A histidine, the only one in the target, sits on an exposed helix among a tyrosine, an asparagine and several basic residues. Nearby, two short strands are joined by an arginine-rich loop. Together they form the site considered here, on an actinomycete transcriptional regulator of the BlaI/MecI/CopY family.

Target sequence: MEGEVLAALWGTGRALTPAQIQAEIGGLAYNTVHTILKRLYDKGLVLRDVDGRRGAYRPAKDAAQLTAEAMRAALDRCPDPAAALRRFVTGLTADEE

Starting design, a 94-residue minibinder: SIVESAIALIRRVIDALEAARGASPAEQARIFDDGVAEIFFTVEDREAASDDPGAPRTSFTIEDILVDGVEAVERGEDPLPVARSILRALERLA

Here is the predicted structure of the unmutated complex.
Amino acid sequence: MEGEVLAALWGTGRALTPAQIQAEIGGLAYNTVHTILKRLYDKGLVLRDVDGRRGAYRPAKDAAQLTAEAMRAALDRCPDPAAALRRFVTGLTADEE
Amino acid sequence: SIVESAIALIRRVIDALEAARGASPAEQARIFDDGVAEIFFTVEDREAASDDPGAPRTSFTIEDILVDGVEAVERGEDPLPVARSILRALERLA
Repeated sequence: MEGEVLAALWGTGRALTPAQIQAEIGGLAYNTVHTILKRLYDKGLVLRDVDGRRGAYRPAKDAAQLTAEAMRAALDRCPDPAAALRRFVTGLTADEE
Repeated sequence: SIVESAIALIRRVIDALEAARGASPAEQARIFDDGVAEIFFTVEDREAASDDPGAPRTSFTIEDILVDGVEAVERGEDPLPVARSILRALERLA
């Protein structure tokens, strides 16, 4: 669910209120959107209200930045990160490059 | 004030939960959830209408208190004591 909230924020390109996030995702209770936003805020993944609409949230990191951080974390757990990275790079398609 | 509005609304939630002591756990959770959703909405609406530069901080603090309560009920805590804890926390803000 946290990933879906972040994806909604990245996809719209602007800060969204909890009501707007609920409408974008669908299928989430209003209070659940608030709990997810609190968890993301506590993790430093969203910021609140910088665009003049009070109560709106935006992502603290762009999608590429967050992805790169997750990849770094995976490599840090890996016994041979160089080998893992070589296999990742070798497997890229033309579209991914 | 935004805090006084939230206090009035959580008291109504407490009253409804007390009246519903014989209801199923699912019905009690629904009463709590619906009441808290109204408080979130009211706080956001009052913040949007306010000229007070402190309103966003006040609203965020209230919403943080509400979220803690929502999470407690989601973990299976009894809604009535949770609602009473929310009231006490809001009264400290007033």

All structures and changes in binding below come from computation, not experiment.

The binder meets the target with its second and third helices. From helix 2, Phe40 rests against the target's Tyr30, Asn31 and His34. From helix 3, Val67 and Val70 lie along the same target helix, while acidic side chains pair with the target's Lys38, Arg39 and Arg48. Each round mutates the template, meaning the best design so far, and is judged against it.

## Round 1: positions 33 and 40

D33N/F40R reduces predicted binding. Asn33 keeps the hydrogen bond that Asp33 makes with the backbone of the target's Asn31. Arg40 covers the same residues as Phe40 and adds hydrogen bonds to Tyr30 and Asn31, but the binder's Glu44 loses target His34 and its Glu47 loses target Arg48. Both mutations make the binder more positive, which may suit this basic surface poorly, though their effects cannot be separated.

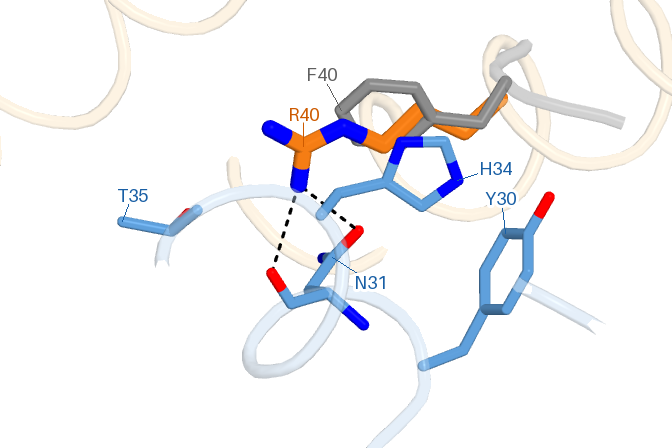
F40R beside target Tyr30, Asn31, His34 and Thr35, with the old side chain in gray, the new one in orange and target residues in blue. Dashes in these pictures mark polar contacts in a single prediction; the description keeps to bonds found in a majority of the models.

## Round 2: valine at 40

With F40V, predicted affinity decreases sharply, and the binder can no longer be placed reliably on the target. Valine is hydrophobic, but probably too short to span the target's Tyr30, Asn31 and His34 as the phenyl ring does.

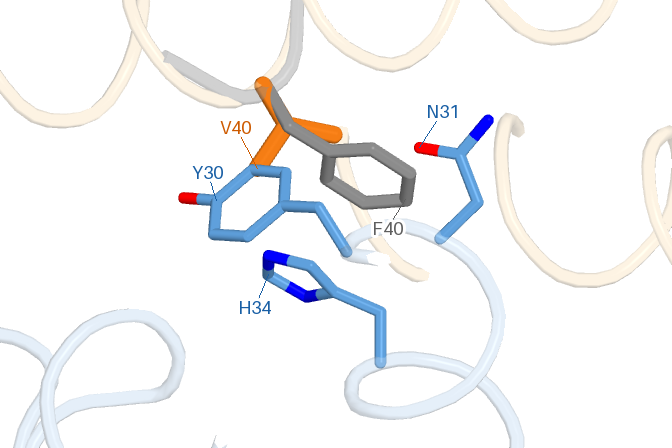
F40V, laid onto the template's pose, near target Tyr30, Asn31 and His34.

## Round 3: threonine at 40

F40T also scores far below the template, again with an uncertain binding mode. Threonine has roughly valine's shape, and its hydroxyl evidently offers no substitute for the lost ring.

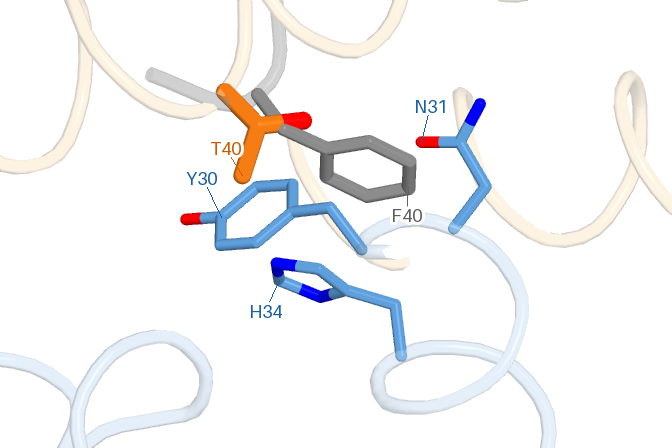
F40T with target Tyr30, Asn31 and His34.

## Round 4: positions 36 and 40

V36S/F40H brings a large predicted loss. The binder's Val36 only grazes target Asn31, whereas Phe40 is well engaged. Histidine keeps a ring at position 40, though a smaller and more polar one. No dependable complex emerges, and either mutation could be responsible.

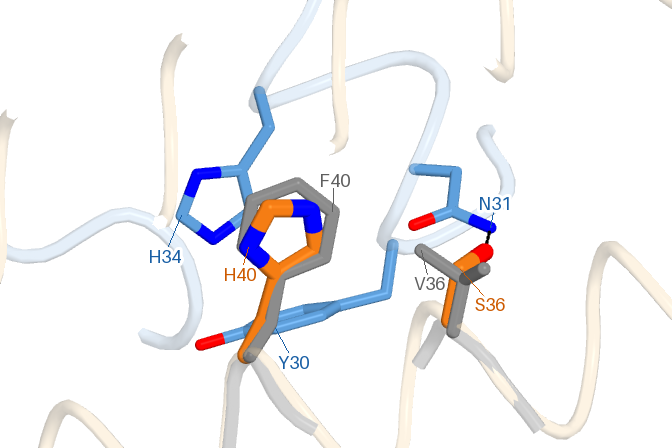
V36S/F40H near target Tyr30, Asn31 and His34.

## Round 5: glutamine at 36

V36Q is expected to reduce affinity, and leaves the docking uncertain. Valine's marginal contact with target Asn31 does little to explain this. A nonpolar residue here may help hold the binder's own helices together.

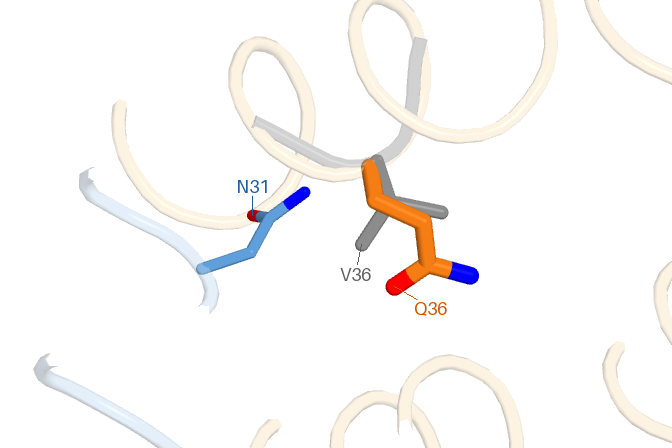
V36Q next to target Asn31.

## Round 6: aspartate at 74

Predicted binding is essentially unchanged by E74D. Glu74 forms a salt bridge with the target's Arg39, while the shorter aspartate finds no lasting partner. This peripheral ion pair seems to contribute little, perhaps because the binder's Glu71 also pairs with Arg39. The template keeps Glu74.

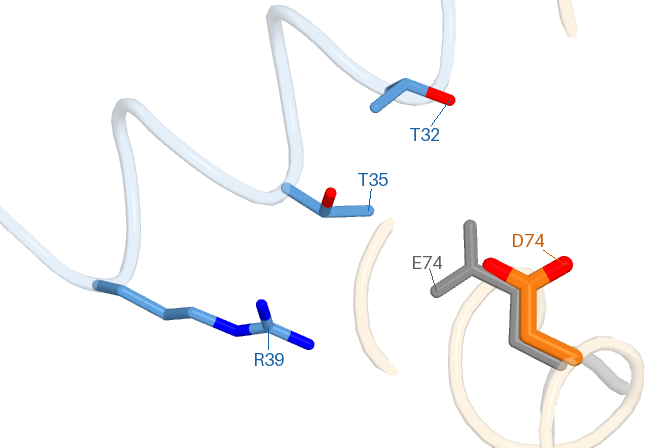
E74D with target Thr32, Thr35 and Arg39.

## Round 7: positions 64 and 67

D64A/V67W scores far below the template and yields no trustworthy pose. Alanine removes Asp64's salt bridge to target Lys38, and tryptophan puts a bulky ring where Val67 fits against target His34, Thr35 and Lys38. Lost charge, crowding or both could be the cause.

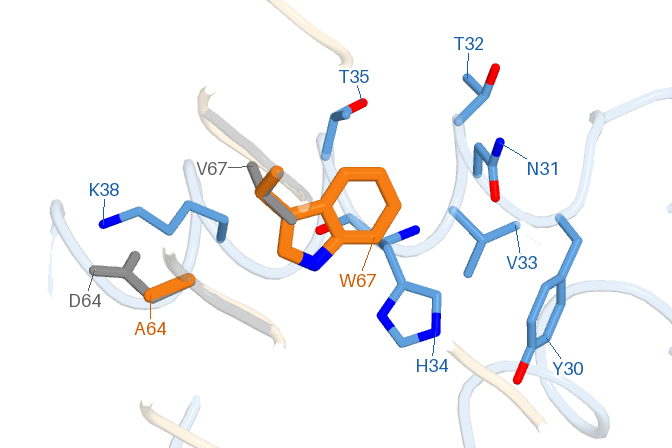
D64A/V67W, laid onto the template's pose, along the target helix from Tyr30 to Lys38.

## Round 8: tyrosine at 60

F60Y improves predicted binding. Phe60, on helix 3, lies against the target's Tyr41 and Arg48. Tyr60 stays on Arg48 but turns to Val50, Gly55 and Tyr57, and forms hydrogen bonds with the backbone of Asp49 and Ala56. The added hydroxyl plausibly anchors the ring in the target's loop, where backbone groups are free to accept a partner.

The salt bridges rearrange too: the binder's Asp64 switches from target Lys38 to Arg48, replacing Glu47 and Glu63 there, and Glu47 gains a hydrogen bond with the backbone of target Arg54. F60Y enters the template.

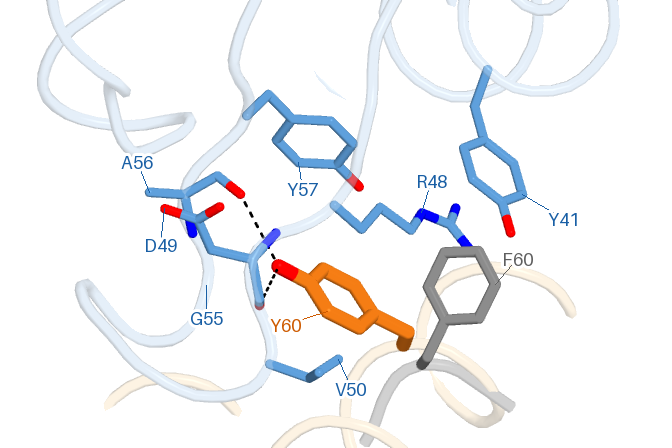
F60Y among target Tyr41, Arg48, Asp49, Val50, Gly55, Ala56 and Tyr57.

## Round 9: isoleucine at 67

Predicted affinity decreases with V67I. Isoleucine touches the same target residues as valine, His34, Thr35 and Lys38, so the local contacts do not explain the result. Farther away, the binder's Glu47 loses its bond to the Arg54 backbone, hinting at a small change in how the binder sits.

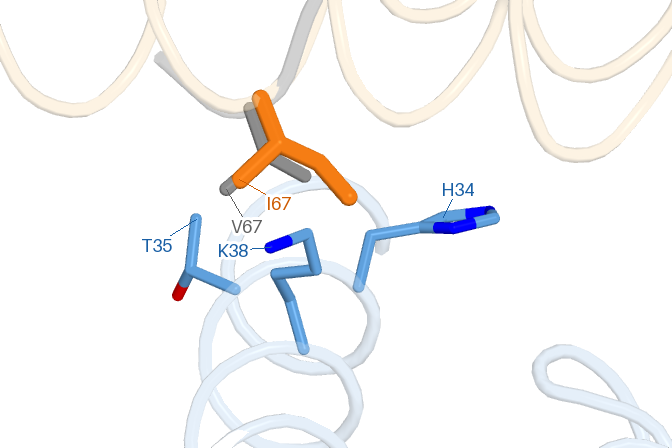
V67I against target His34, Thr35 and Lys38.

## Round 10: tryptophan at 63

E63W gives a large predicted loss. Glu63 contacts target His34, whereas tryptophan reaches Leu37, Lys38, Tyr41, Arg48 and Tyr57. The binder shifts, and its Glu47 and Ser50 let go of target Arg54. The big ring appears to win its contacts at the expense of the hold on the loop.

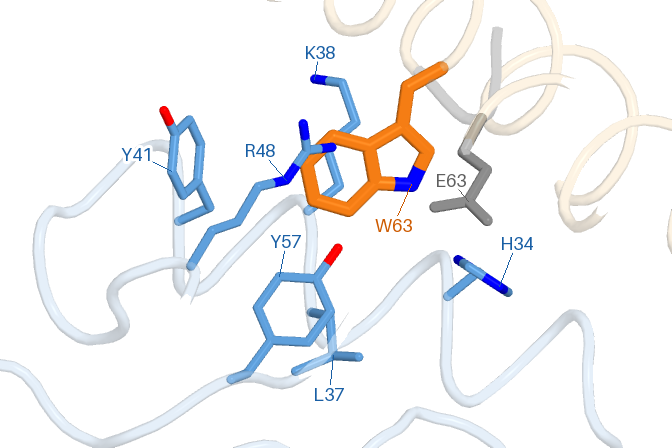
E63W with target His34, Leu37, Lys38, Tyr41, Arg48 and Tyr57.

## Round 11: arginine at 33

D33R is expected to reduce affinity greatly, and the complex becomes poorly defined. Asp33 bonds to the backbone of target Asn31, near the start of a helix, where exposed amide groups favor a negative charge. A long, positive side chain is probably a poor match there.

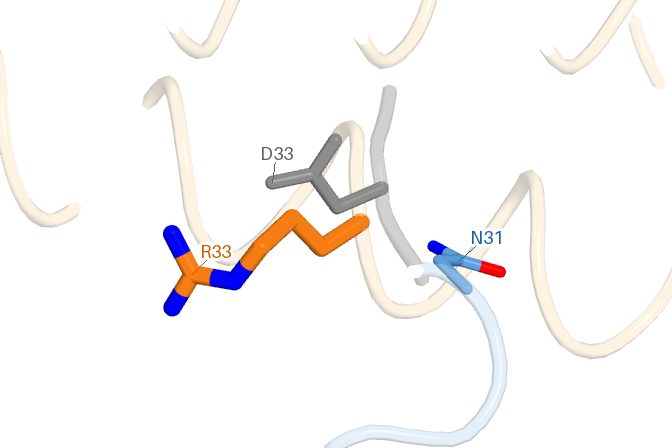
D33R beside target Asn31.

## Round 12: tyrosine at 71

E71Y scores below the template. Like Glu71, the tyrosine lies against target Thr35, and it adds a hydrogen bond to that residue's backbone. However, it gives up the salt bridge with Arg39, which seems to be worth more.

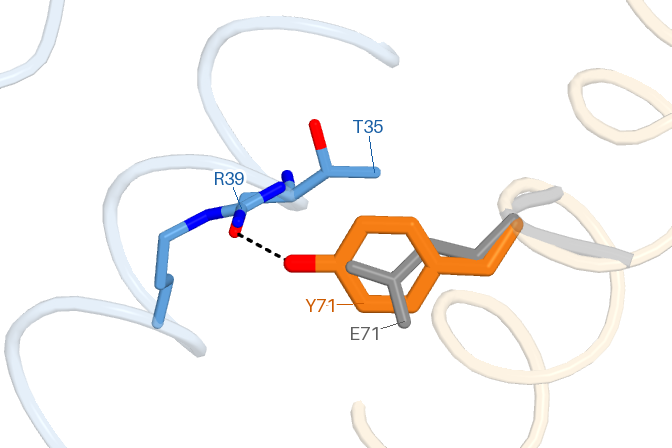
E71Y with target Thr35 and Arg39.

## Round 13: glutamate at 64

Predicted binding is strongly reduced by D64E. Asp64 rests on target Lys38 and pairs with Arg48, while glutamate only brushes Lys38 and loses the salt bridge. The binder's contacts with Val50 and Arg54 in the target loop also suffer. Since the charge is the same, side-chain length is the likely issue.

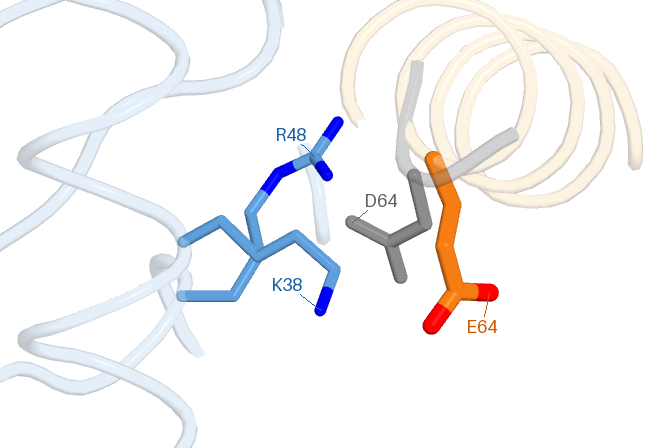
D64E with target Lys38 and Arg48.

## Round 14: valine at 37

For A37V, the predicted loss is large. Both alanine and valine make only glancing contact with target Tyr30 and Asn31, yet the distant Tyr60 on the binder loses its bond to the backbone of target Asp49. The contacts hardly account for so big a drop. Valine's branching may disturb helix 2.

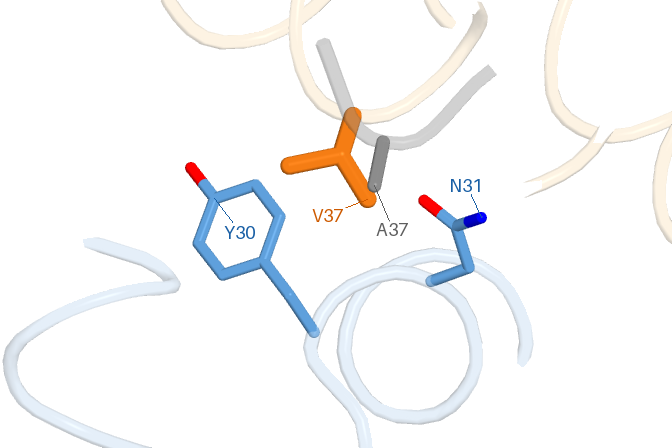
A37V near target Tyr30 and Asn31.

## Round 15: aspartate at 60

Y60D causes a steep decrease in predicted affinity. Aspartate forms a salt bridge with target Arg48, but tyrosine's ring contacts and backbone hydrogen bonds are gone, as is the hold of the binder's Glu47 and Ser50 on target Arg54. Complementary charge apparently cannot replace an aromatic side chain that reaches into the loop.

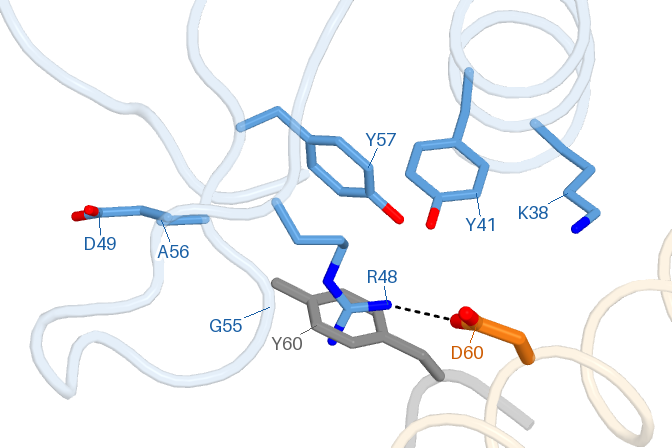
Y60D with target Lys38, Tyr41, Arg48, Asp49, Gly55, Ala56 and Tyr57.

## Round 16: positions 47 and 67

E47R/V67I is expected to enhance affinity. Glu47 engages only target Arg54, while Arg47 lies against Arg53 and hydrogen-bonds to the backbone of Asp49, Gly52, Arg53 and Arg54. The binder's Ala48, Ser50 and Asp51 now engage Arg53 as well, although its Tyr60 loses the bond to target Ala56. Ile67 keeps valine's contacts.

V67I alone lowered predicted binding on this same template, so the gain points to Arg47. An arginine can suit a basic loop when, as seems likely here, its guanidinium group is met by backbone carbonyls. Both mutations are carried forward.

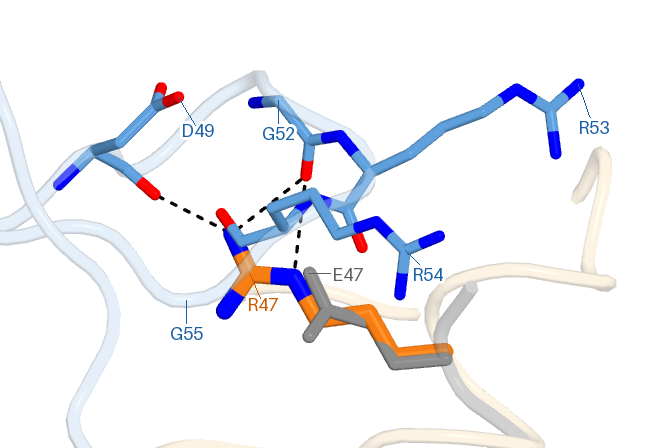
E47R with target Asp49, Gly52, Arg53, Arg54 and Gly55.

## Round 17: lysine at 44

E44K scores far below the new template. Glu44 hydrogen-bonds to target Tyr30 and His34, but lysine makes only faint contact with Tyr30. The binder's Arg47 and Ala48 also lose bonds to the target loop. Unlike Arg47, this added positive charge appears to find no acceptors.

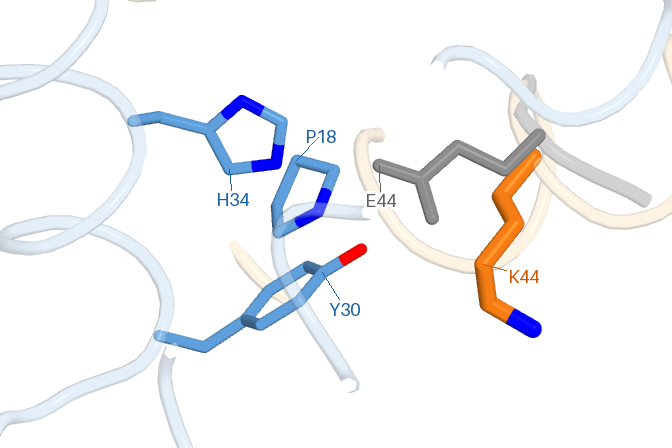
E44K near target Pro18, Tyr30 and His34.

## Round 18: positions 56 and 64

P56M/D64Y greatly reduces predicted binding. Pro56 touches target Val50 and Asp51, whereas methionine moves over to Gly52 and Arg53. Tyr64 stays against Lys38 but cannot keep the salt bridge with Arg48. The binder's Arg47 and Tyr60 both lose their bonds to the backbone of target Asp49. The result fits the earlier sensitivity of position 64, but the methionine may share the blame.

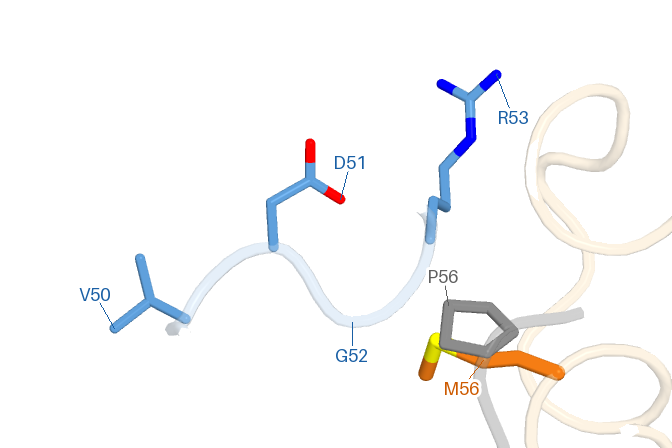
P56M, one mutation of the pair, with target Val50, Asp51, Gly52 and Arg53.

## Round 19: threonine at 59

S59T yields a predicted gain and is kept. Neither serine nor threonine has a persistent contact with the target, and the only new interaction is between the binder's Ala48 and target Arg54. The effect is presumably indirect, perhaps a subtle settling of helix 3 next to Tyr60.

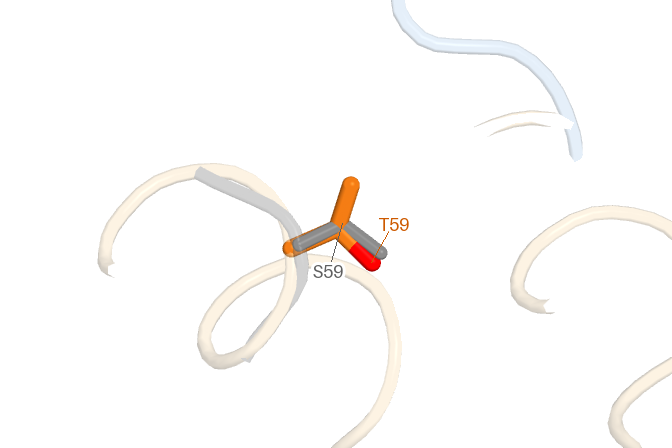
S59T, with no target residue close enough to be drawn.

## What the target wants

The best design carries E47R/S59T/F60Y/V67I. It scores far above the starting design, and its interface is modelled with confidence.

Final sequence: SIVESAIALIRRVIDALEAARGASPAEQARIFDDGVAEIFFTVEDRRAASDDPGAPRTTYTIEDILIDGVEAVERGEDPLPVARSILRALERLA

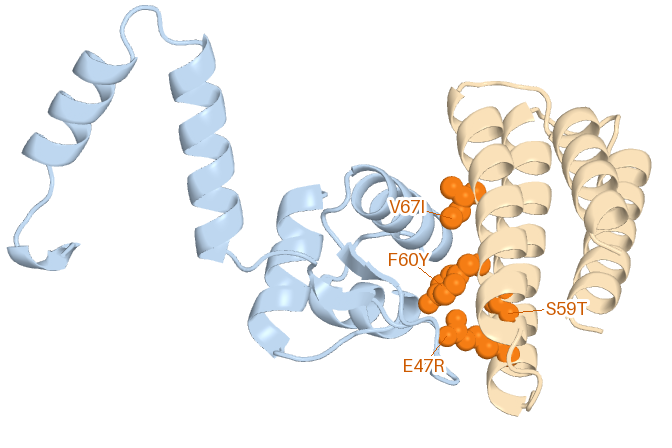
The final complex, with the target in pale blue, the binder in pale orange and the mutated side chains as orange spheres.

The predictions favor a binder that holds both the target's helix and its loop. On the helix, they favor a large hydrophobic ring, Phe40, over target Tyr30, Asn31 and His34, with compact aliphatic residues at binder positions 67 and 70 beside Thr35. Isoleucine at 67 is carried along without evidence that it helps. At the loop, they favor side chains able to hydrogen-bond to the target's backbone, Tyr60 and Arg47, with Thr59 apparently helping indirectly.

Around these anchors, the predictions favor keeping the binder's acids: Asp33 at the start of the target helix, Asp64 at exactly that length for target Arg48, Glu71 for target Arg39, and Glu44, which bonds to the backbone of target Gly55 in the final model. Position 74 is more forgiving.

The changes to avoid, by these predictions, are small side chains at 40 or 60, positive charge at 33 or 44, tryptophan at 63, and glutamine at 36 or valine at 37, even though those two positions scarcely meet the target. New contacts tend not to pay when they loosen the hold on the loop.